# Interface mutations in a nanobody against a sigma-70 region 2 protein

Target sequence: MTTDERLIIRLSNQEQQSLVDLYDRYSQLLWKISYRAVADDAICEQILRQVFQDVWARPHDFNIGKKLSILLVECCQSKIRLLTMQKSS

Starting nanobody (VHH) sequence: QVQLQESGGGLVQPGGSLRLSCAASGFNIFIFILNWVRQAPGEGREWVSSIIEAIDITYYADSVKGRFTIARDNVKNTLYLLMDSLKSDDTAVYYCARGTARYTRDPSYFDSWGQGTQVTVSS

Predicted complex (target, then binder):
């Protein structure tokens, strides 16, 4: 069983340490993706907060037969689009 | 260059308060796990507190819980330790330290350290 498969199970069980472990594993990747798209510290911080909030609130949305890394990146890209529309508008 | 610089230490009476600052440069403090560690004379390093901003989690050692507060200002890229109800046992050099990619209370795993600021609690 992979580390990500264990994380999904632990997140679904609402184990708080799993959120810390997810943060440790993915935060720097998600930051790089966000910063390359936006290059605004405050918006990138908001993007990351919202990604981790979604995982914590709805862990089942991240357990749908795709790799967790892909689902996190897709979530991050969705937040980038949402928050940059608000800024540019 | 990752750099951390503590300030705000000093001499206070028991029951007093101090606010320590840790100015960070070369990285954004938001995405890293940040820590306060103290070292009393002749003793090992003792982990005090940690903060993980992006998921809104703070941790405290039992010896300081309820008296100390870890905080930060992302605009100033600065970490704080607000210390209330100080006791003589709190006398130490206080360091801020950046954690690696994994949360731990063990200071041997922290990858960047400040120079420290002296806190002395005496009558």
């Amino acid at each position: 069983m992979t580390t990500d498969e264990r994380l999904i199970i632990r997140l679904s069980n609402q184990e708080q340490q799993s959120l810390v472990d997810l943060y440790d594993r993915y935060s720097q990747l998600l930051w790089k993706i966000s910063y390359r798209a936006v290059a605004d510290d405050a918006i990138c911080e908001q993007i990351l907060r919202q990604v981790f909030q979604d995982v914590w609130a709805r862990p089942h949305d991240f357990n749908i037969g795709k790799k967790l890394s892909i689902l996190l990146v897709e979530c991050c890209q969705s937040k980038i689009r949402l928050l940059t529309m608000q800024k540019s508008s | 260059q990752v750099q951390l610089q503590e300030s705000g230490g000093g001499l206070v009476q028991p029951g007093g308060s101090l606010r320590l600052s840790c100015a960070a440069s070369g990285f954004n403090i938001f995405i890293f796990i940040l820590n306060w560690v103290r070292q009393a004379p002749g003793e090992g390093r003792e982990w005090v507190s940690s903060i993980i901003e992006a998921i809104d989690i703070t941790y405290y050692a039992d010896s300081v819980k309820g008296r100390f507060t870890i905080a930060r200002d992302n605009v100033k890229n600065t970490l704080y330790l607000l210390m209330d109800s100080l006791k003589s046992d709190d006398t130490a050099v206080y360091y801020c330290a950046r954690g690696t990619a994994r949360y731990t209370r063990d200071p041997s795993y922290f990858d960047s350290w400040g120079q420290g600021t002296q806190v002395t609690v005496s009558s």

The target is an RNA polymerase sigma-70 region 2 domain-containing protein from Planococcaceae, possibly a single domain of it. The site is a helical surface where the nonpolar and aromatic target residues L19, V20, Y23, W31, L48 and F52 lie alongside the charged D24, E45 and R49. In the starting complex, CDR1 rests against target W31, CDR2 covers the patch around target Y23, and CDR3 reaches target V20 and D24.

All structures here are modeled rather than measured, so every effect on binding is a prediction. Each mutant is compared with the parent sequence, the best design up to that point. Target residues are labeled as such, and all others belong to the nanobody.

## CDR1 and its neighboring loops

The first mutant, N to I at position 28 with R to D at position 102, is classified by prediction as strongly affinity-reducing. In the parent sequence, N28 hydrogen bonds to target D41 and R102 grazes target D24. The mutant has no reliable binding geometry. An aspartate near target D24 could be repelled, but that effect cannot be separated from the change at position 28.

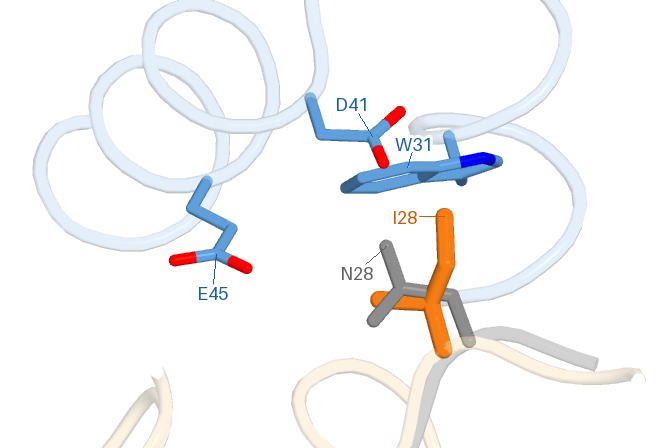
N to I at position 28 near target W31, D41 and E45, with the old side chain gray, the new one orange and target residues blue. Throughout, dashed lines are the polar contacts of just the one model drawn; the discussion ignores those that don't recur across predictions.

In brief, the prediction for F to Y at position 30 is far worse. F30 nestles among target W31, E45, L48 and R49, and with tyrosine the complex cannot be modeled with confidence. Only a hydroxyl is added, which suggests that the pocket lacks either the room or a suitable partner for it.

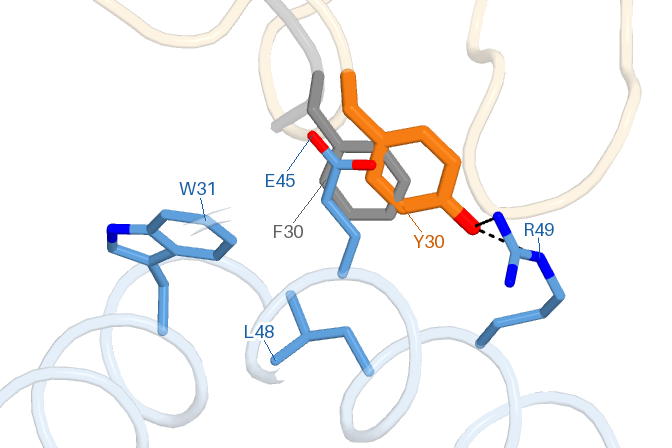
F to Y at position 30, with target W31, E45, L48 and R49.

If the binder acquires F to Y at position 32 and E to A at position 53, the complex is expected to be much less stable. F32 only brushes target Y23 and Q28, while E53 in CDR2 lies against target R49, forming a salt bridge and a backbone hydrogen bond. No dependable pose emerges for the mutant, so the contacts leave the cause unresolved.

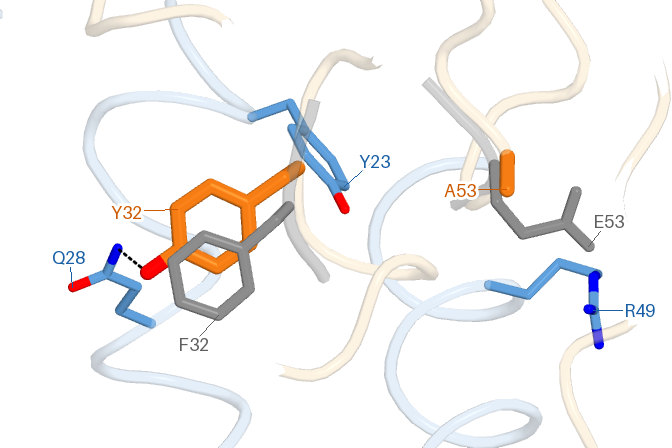
F to Y at position 32 and E to A at position 53, with target Y23, Q28 and R49.

With Y to D at position 103, predicted binding is diminished. Y103 in CDR3 leans on target V20 and makes a backbone hydrogen bond to target D24, whereas aspartate holds no lasting contact. A short acid probably suits neither the nonpolar valine nor the nearby negative charge. New contacts from I31, F32 and I33 to target S27, Q28 and D24, respectively, do not compensate.

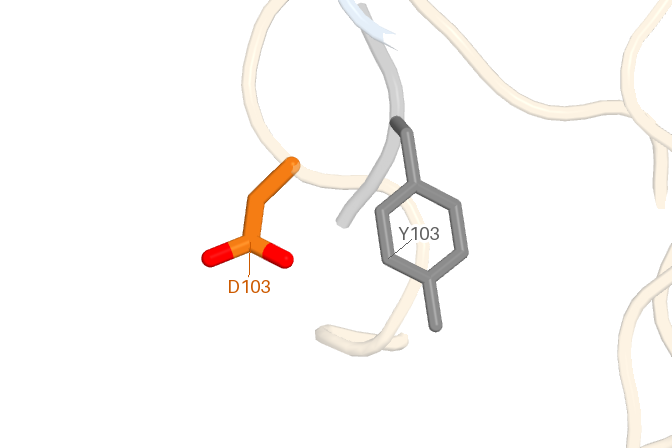
Y to D at position 103, with the old binder laid onto the new pose.

I to P at position 33 is classified as affinity-enhancing in the model. I33 in CDR1 only skims target Y23 and D24, but proline settles against target Y23. Proline rings pair well with aromatic side chains, and the restricted backbone may also steady the loop. This mutant becomes the parent sequence.

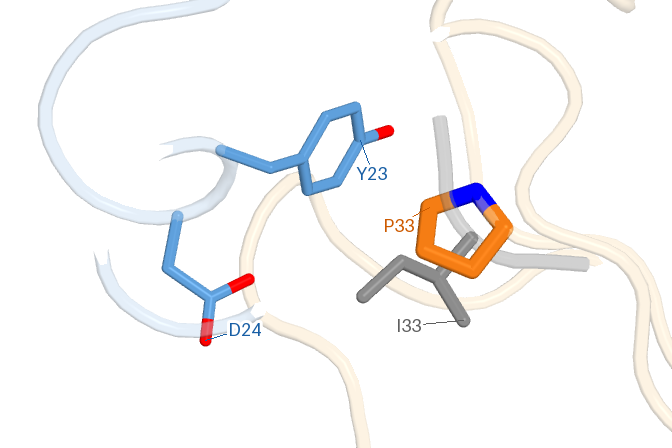
I to P at position 33, with target Y23 and D24.

## The surface around target Y23 and D24

In a word, the predicted result of F to Q at position 32 with R to Y at position 102 is worse. Residue 32 stays in marginal contact with target Y23 and Q28, and Y102 rests on target D24 as R102 does in the current parent sequence. These contacts do not explain the decline, though removing a positive charge beside the aspartate may contribute.

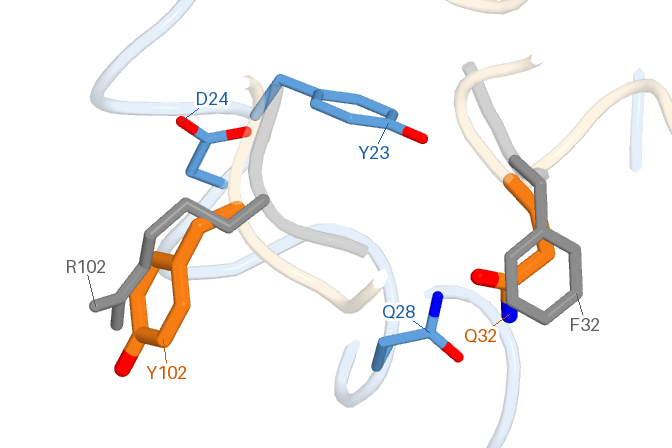
R to Y at position 102 and F to Q at position 32, with target Y23, D24 and Q28.

Given I to W at position 31, I to M at position 55 and A to Y at position 101, the complex is predicted to be far less stable. I31 packs against target W31 and forms a backbone hydrogen bond to target Y23. I55 sits among target L19, V20, Y23 and F52, and A101 meets target Q28. The mutant cannot be placed reliably, perhaps because two large rings crowd the interface or because methionine fits the hydrophobic patch less well.

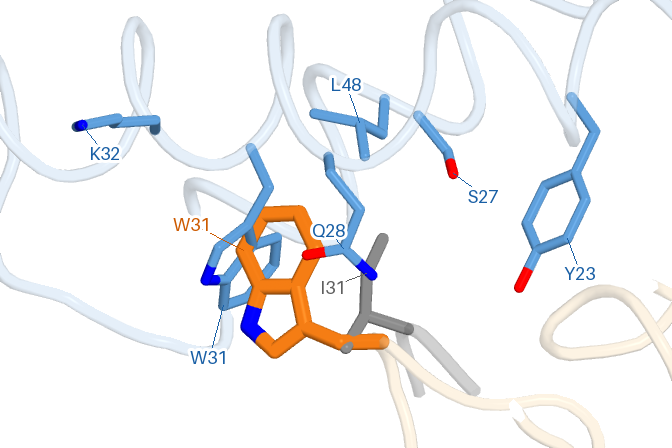
I to W at position 31, laid onto the earlier design's pose, with target Y23, S27, Q28, W31, K32 and L48.

In the mutant with A to Y at position 54 and Y to L at position 103, modeled binding is greatly diminished. A54 tucks against target Y23 and F52, and Y103 engages target V20 and D24. No convincing complex forms after the exchange. Tyrosine may be too large for the space a methyl group occupies, although the ring lost at position 103 could also matter.

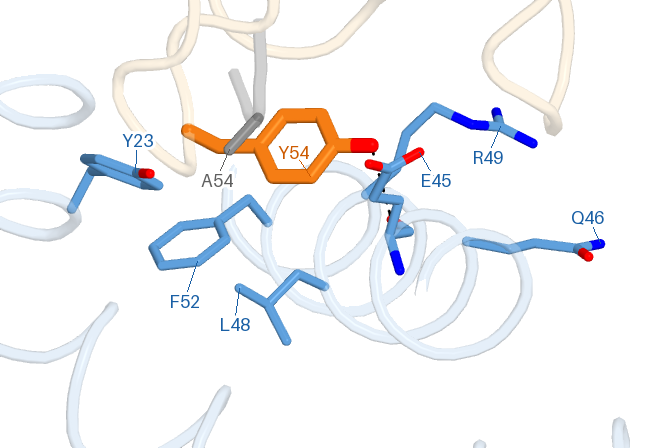
A to Y at position 54, with target Y23, E45, Q46, L48, R49 and F52.

The combination of F to Y at position 30, I to D at position 31 and Y to G at position 103 is computed to be strongly affinity-reducing. The nanobody adopts a different pose. Y30 leaves the pocket at target W31 and only grazes target R49 and Q53. D31 trades target Y23 and W31 for a salt bridge and backbone hydrogen bond with target R49, while G103 gives up target V20 and D24 for a faint contact with target Q28. The new charge pair apparently cannot replace so much nonpolar packing.

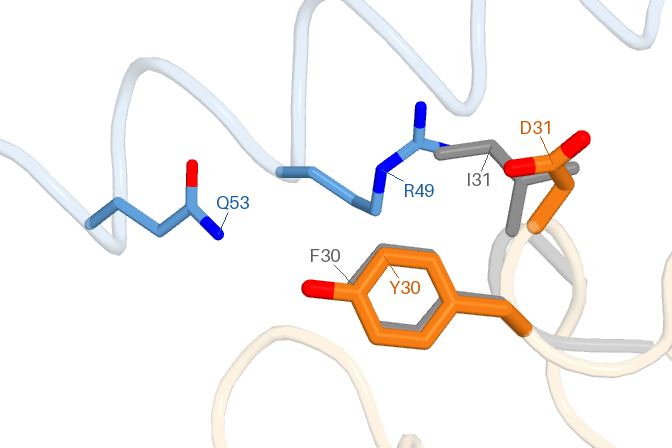
I to D at position 31 and F to Y at position 30, with target R49 and Q53 and the old binder laid onto the new pose.

## The polar rim

Taken together, E to P at position 53, A to R at position 101 and Y to W at position 103 are predicted to be worse. Proline loses the packing and salt bridge with target R49, and arginine lies against target Q28 as alanine does. Tryptophan keeps the backbone hydrogen bond to target D24 but not the packing against target V20. That lost packing is one plausible cause, and backbone strain from proline is another.

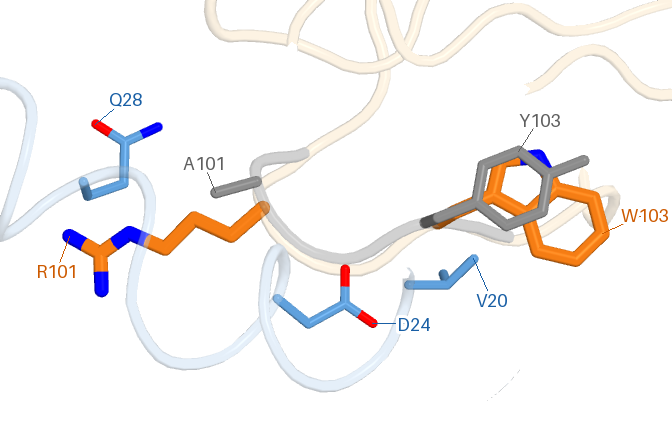
A to R at position 101 and Y to W at position 103, with target V20, D24 and Q28.

If the binder takes on Y to P at position 59, the modeled complex is less stable. Y59 in CDR2 lightly touches target Q16, Q17 and V20, and proline makes no persistent contact. Farther away, N28 loses a hydrogen bond to target E45 and moves against target W31, while E53 stops packing against target R49. These distant changes suggest that proline alters how the loops are seated.

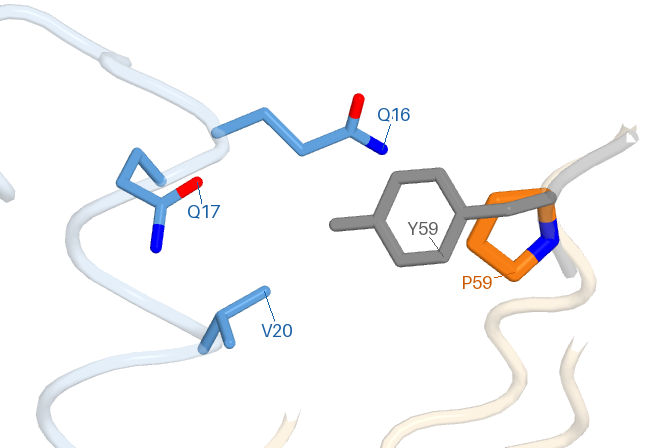
Y to P at position 59, with target Q16, Q17 and V20.

With E to I at position 53 and A to R at position 101, predicted binding is roughly preserved, and the parent sequence is retained. Isoleucine reduces the salt bridge with target R49 to a glancing contact, and residue 101 still rests on target Q28. The salt bridge seems dispensable here, unless the arginine offsets its loss.

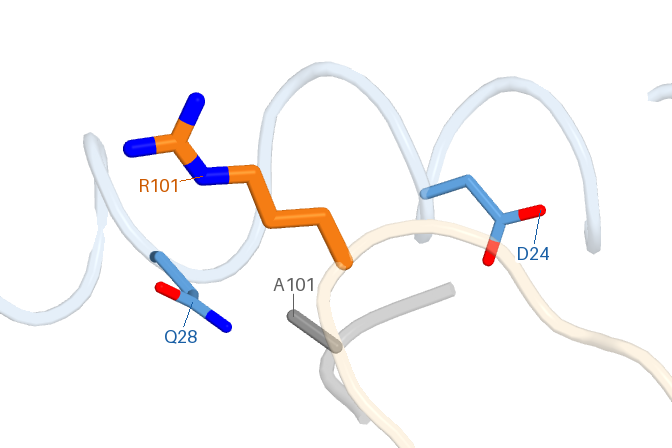
A to R at position 101, with target D24 and Q28.

The mutant carrying N to G at position 28 and F to Y at position 32 is classified by prediction as affinity-enhancing. Glycine gives up the hydrogen bonds of N28 to target D41 and E45, and Y32, like F32, only skirts target Y23 and Q28. The contacts do not account for the gain, though glycine may let CDR1 relax. Both mutations enter the parent sequence. Y32 also appears in the poorly ranked pairing with A53, so its effect cannot be read from either pair.

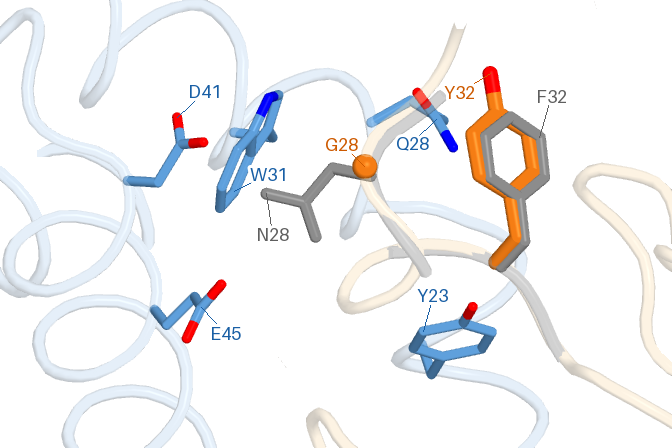
N to G at position 28 and F to Y at position 32, with target Y23, Q28, W31, D41 and E45.

The computed verdict on L to M at position 34, E to L at position 53 and D to G at position 56 is, in a word, better. Positions 34 and 56 have no sustained target contact before or after, and L53 drops the salt bridge to target R49. Framework R72, however, gains one with target E45. Removing two acids may ease the approach to that glutamate, but no single mutation can be credited. All three are carried forward.

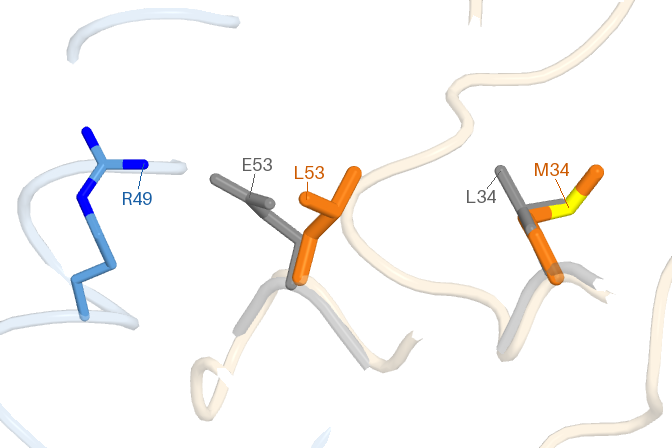
E to L at position 53 and L to M at position 34, with target R49.

## Loop contacts from target Q16 to W31

Assuming I to M at position 31, Y to T at position 32 and A to K at position 101, the complex is expected to be less stable. M31 keeps the contacts of isoleucine with target Y23, S27 and W31 and adds target Q28 and L48. T32 brushes only target Y23, and K101 leaves target Q28 for slight contact with target Y23 and D24. R72 also ceases to lie near the like charge of target R49. The apparent gains may be outweighed by the loss of the ring at position 32 or of close packing at position 101.

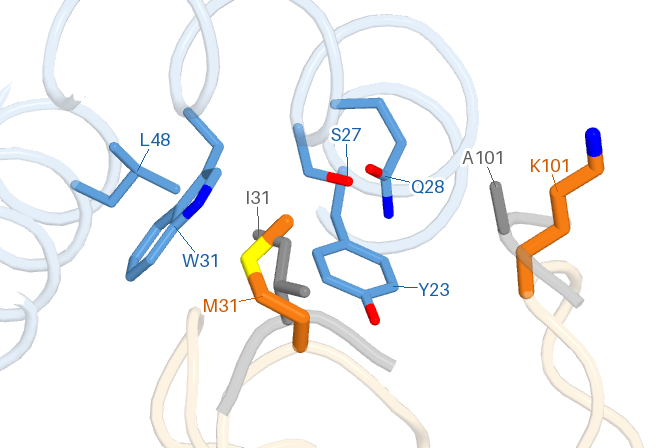
I to M at position 31 and A to K at position 101, with target Y23, S27, Q28, W31 and L48.

With P to I at position 33, I to L at position 57 and Y to I at position 59, computed binding is diminished. Residue 33 still lies against target Y23, but L57 only skims target Q16 and V20 where I57 packs against target Q16. I59 loses the light contacts with target Q17 and V20. Added packing of I52 on target V20 and A54 on target F52 is not enough to compensate. The result fits the earlier preference for P33, although the CDR2 mutations may share responsibility.

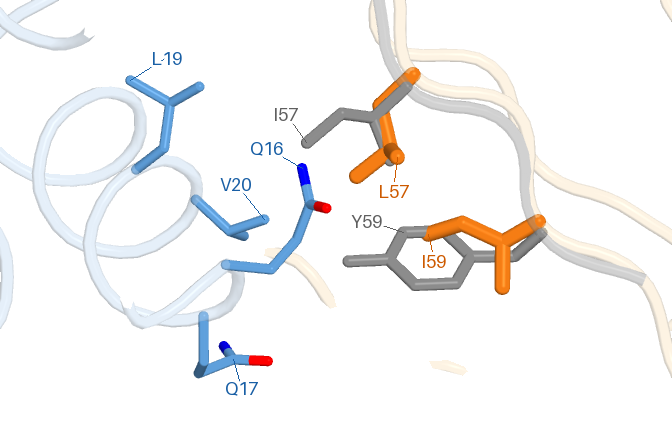
I to L at position 57 and Y to I at position 59, with target Q16, Q17, L19 and V20.

I to K at position 57 is classified in the model as strongly affinity-reducing. Packing against target Q16 gives way to a hydrogen bond with the same residue, and the pose shifts. A long, charged side chain probably sits poorly at the edge of the nonpolar patch formed by target L19 and V20.

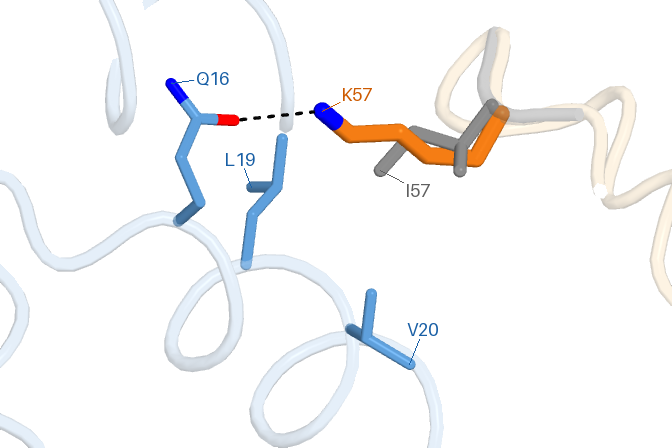
I to K at position 57, with target Q16, L19 and V20.

## The whole interface

The best design differs from the start by G28, Y32, P33, M34, L53 and G56. It ranks far above the starting nanobody in predicted binding, and its interface is modeled with confidence.

Final sequence: QVQLQESGGGLVQPGGSLRLSCAASGFGIFIYPMNWVRQAPGEGREWVSSIILAIGITYYADSVKGRFTIARDNVKNTLYLLMDSLKSDDTAVYYCARGTARYTRDPSYFDSWGQGTQVTVSS

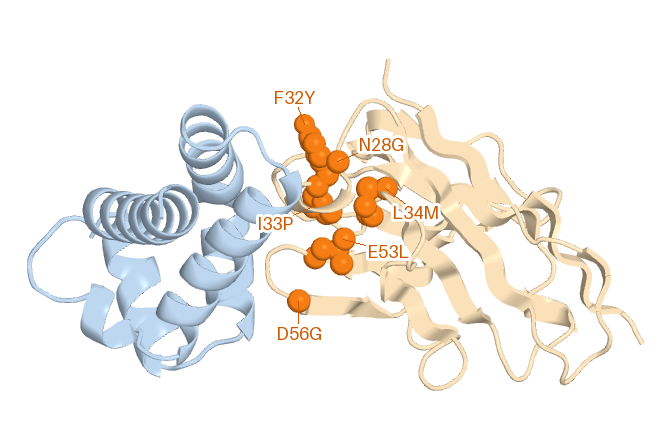
The final complex, with the target pale blue, the binder pale orange and side chains that differ from the start as orange spheres.

The predictions favor a closely fitted, largely nonpolar core. In CDR1, F30 occupies the pocket of target W31, E45 and L48, and I31 covers target S27 and W31 while making a backbone hydrogen bond to target Y23. P33, I52, A54 and I55 gather around that tyrosine, with I55 extending to target L19, V20 and F52 and I57 to target Q16. In CDR3, A101 meets target Q28, R102 lies against target D24, and Y103 spans target V20 and D24. Framework R72 pairs with target E45.

Single mutations give the clearest preferences: phenylalanine over tyrosine at position 30, proline over isoleucine at 33, isoleucine over lysine at 57, tyrosine over proline at 59 and tyrosine over aspartate at 103. Combined mutations suggest, less firmly, a small residue at 54, a branched aliphatic one at 31 and 55, and a positive charge at 102. Polar side-chain contacts from positions 28 and 53 appear optional. The models disfavor added bulk or charge in the core, acids facing target D24, and the exchange of snug packing for a new hydrogen bond or salt bridge.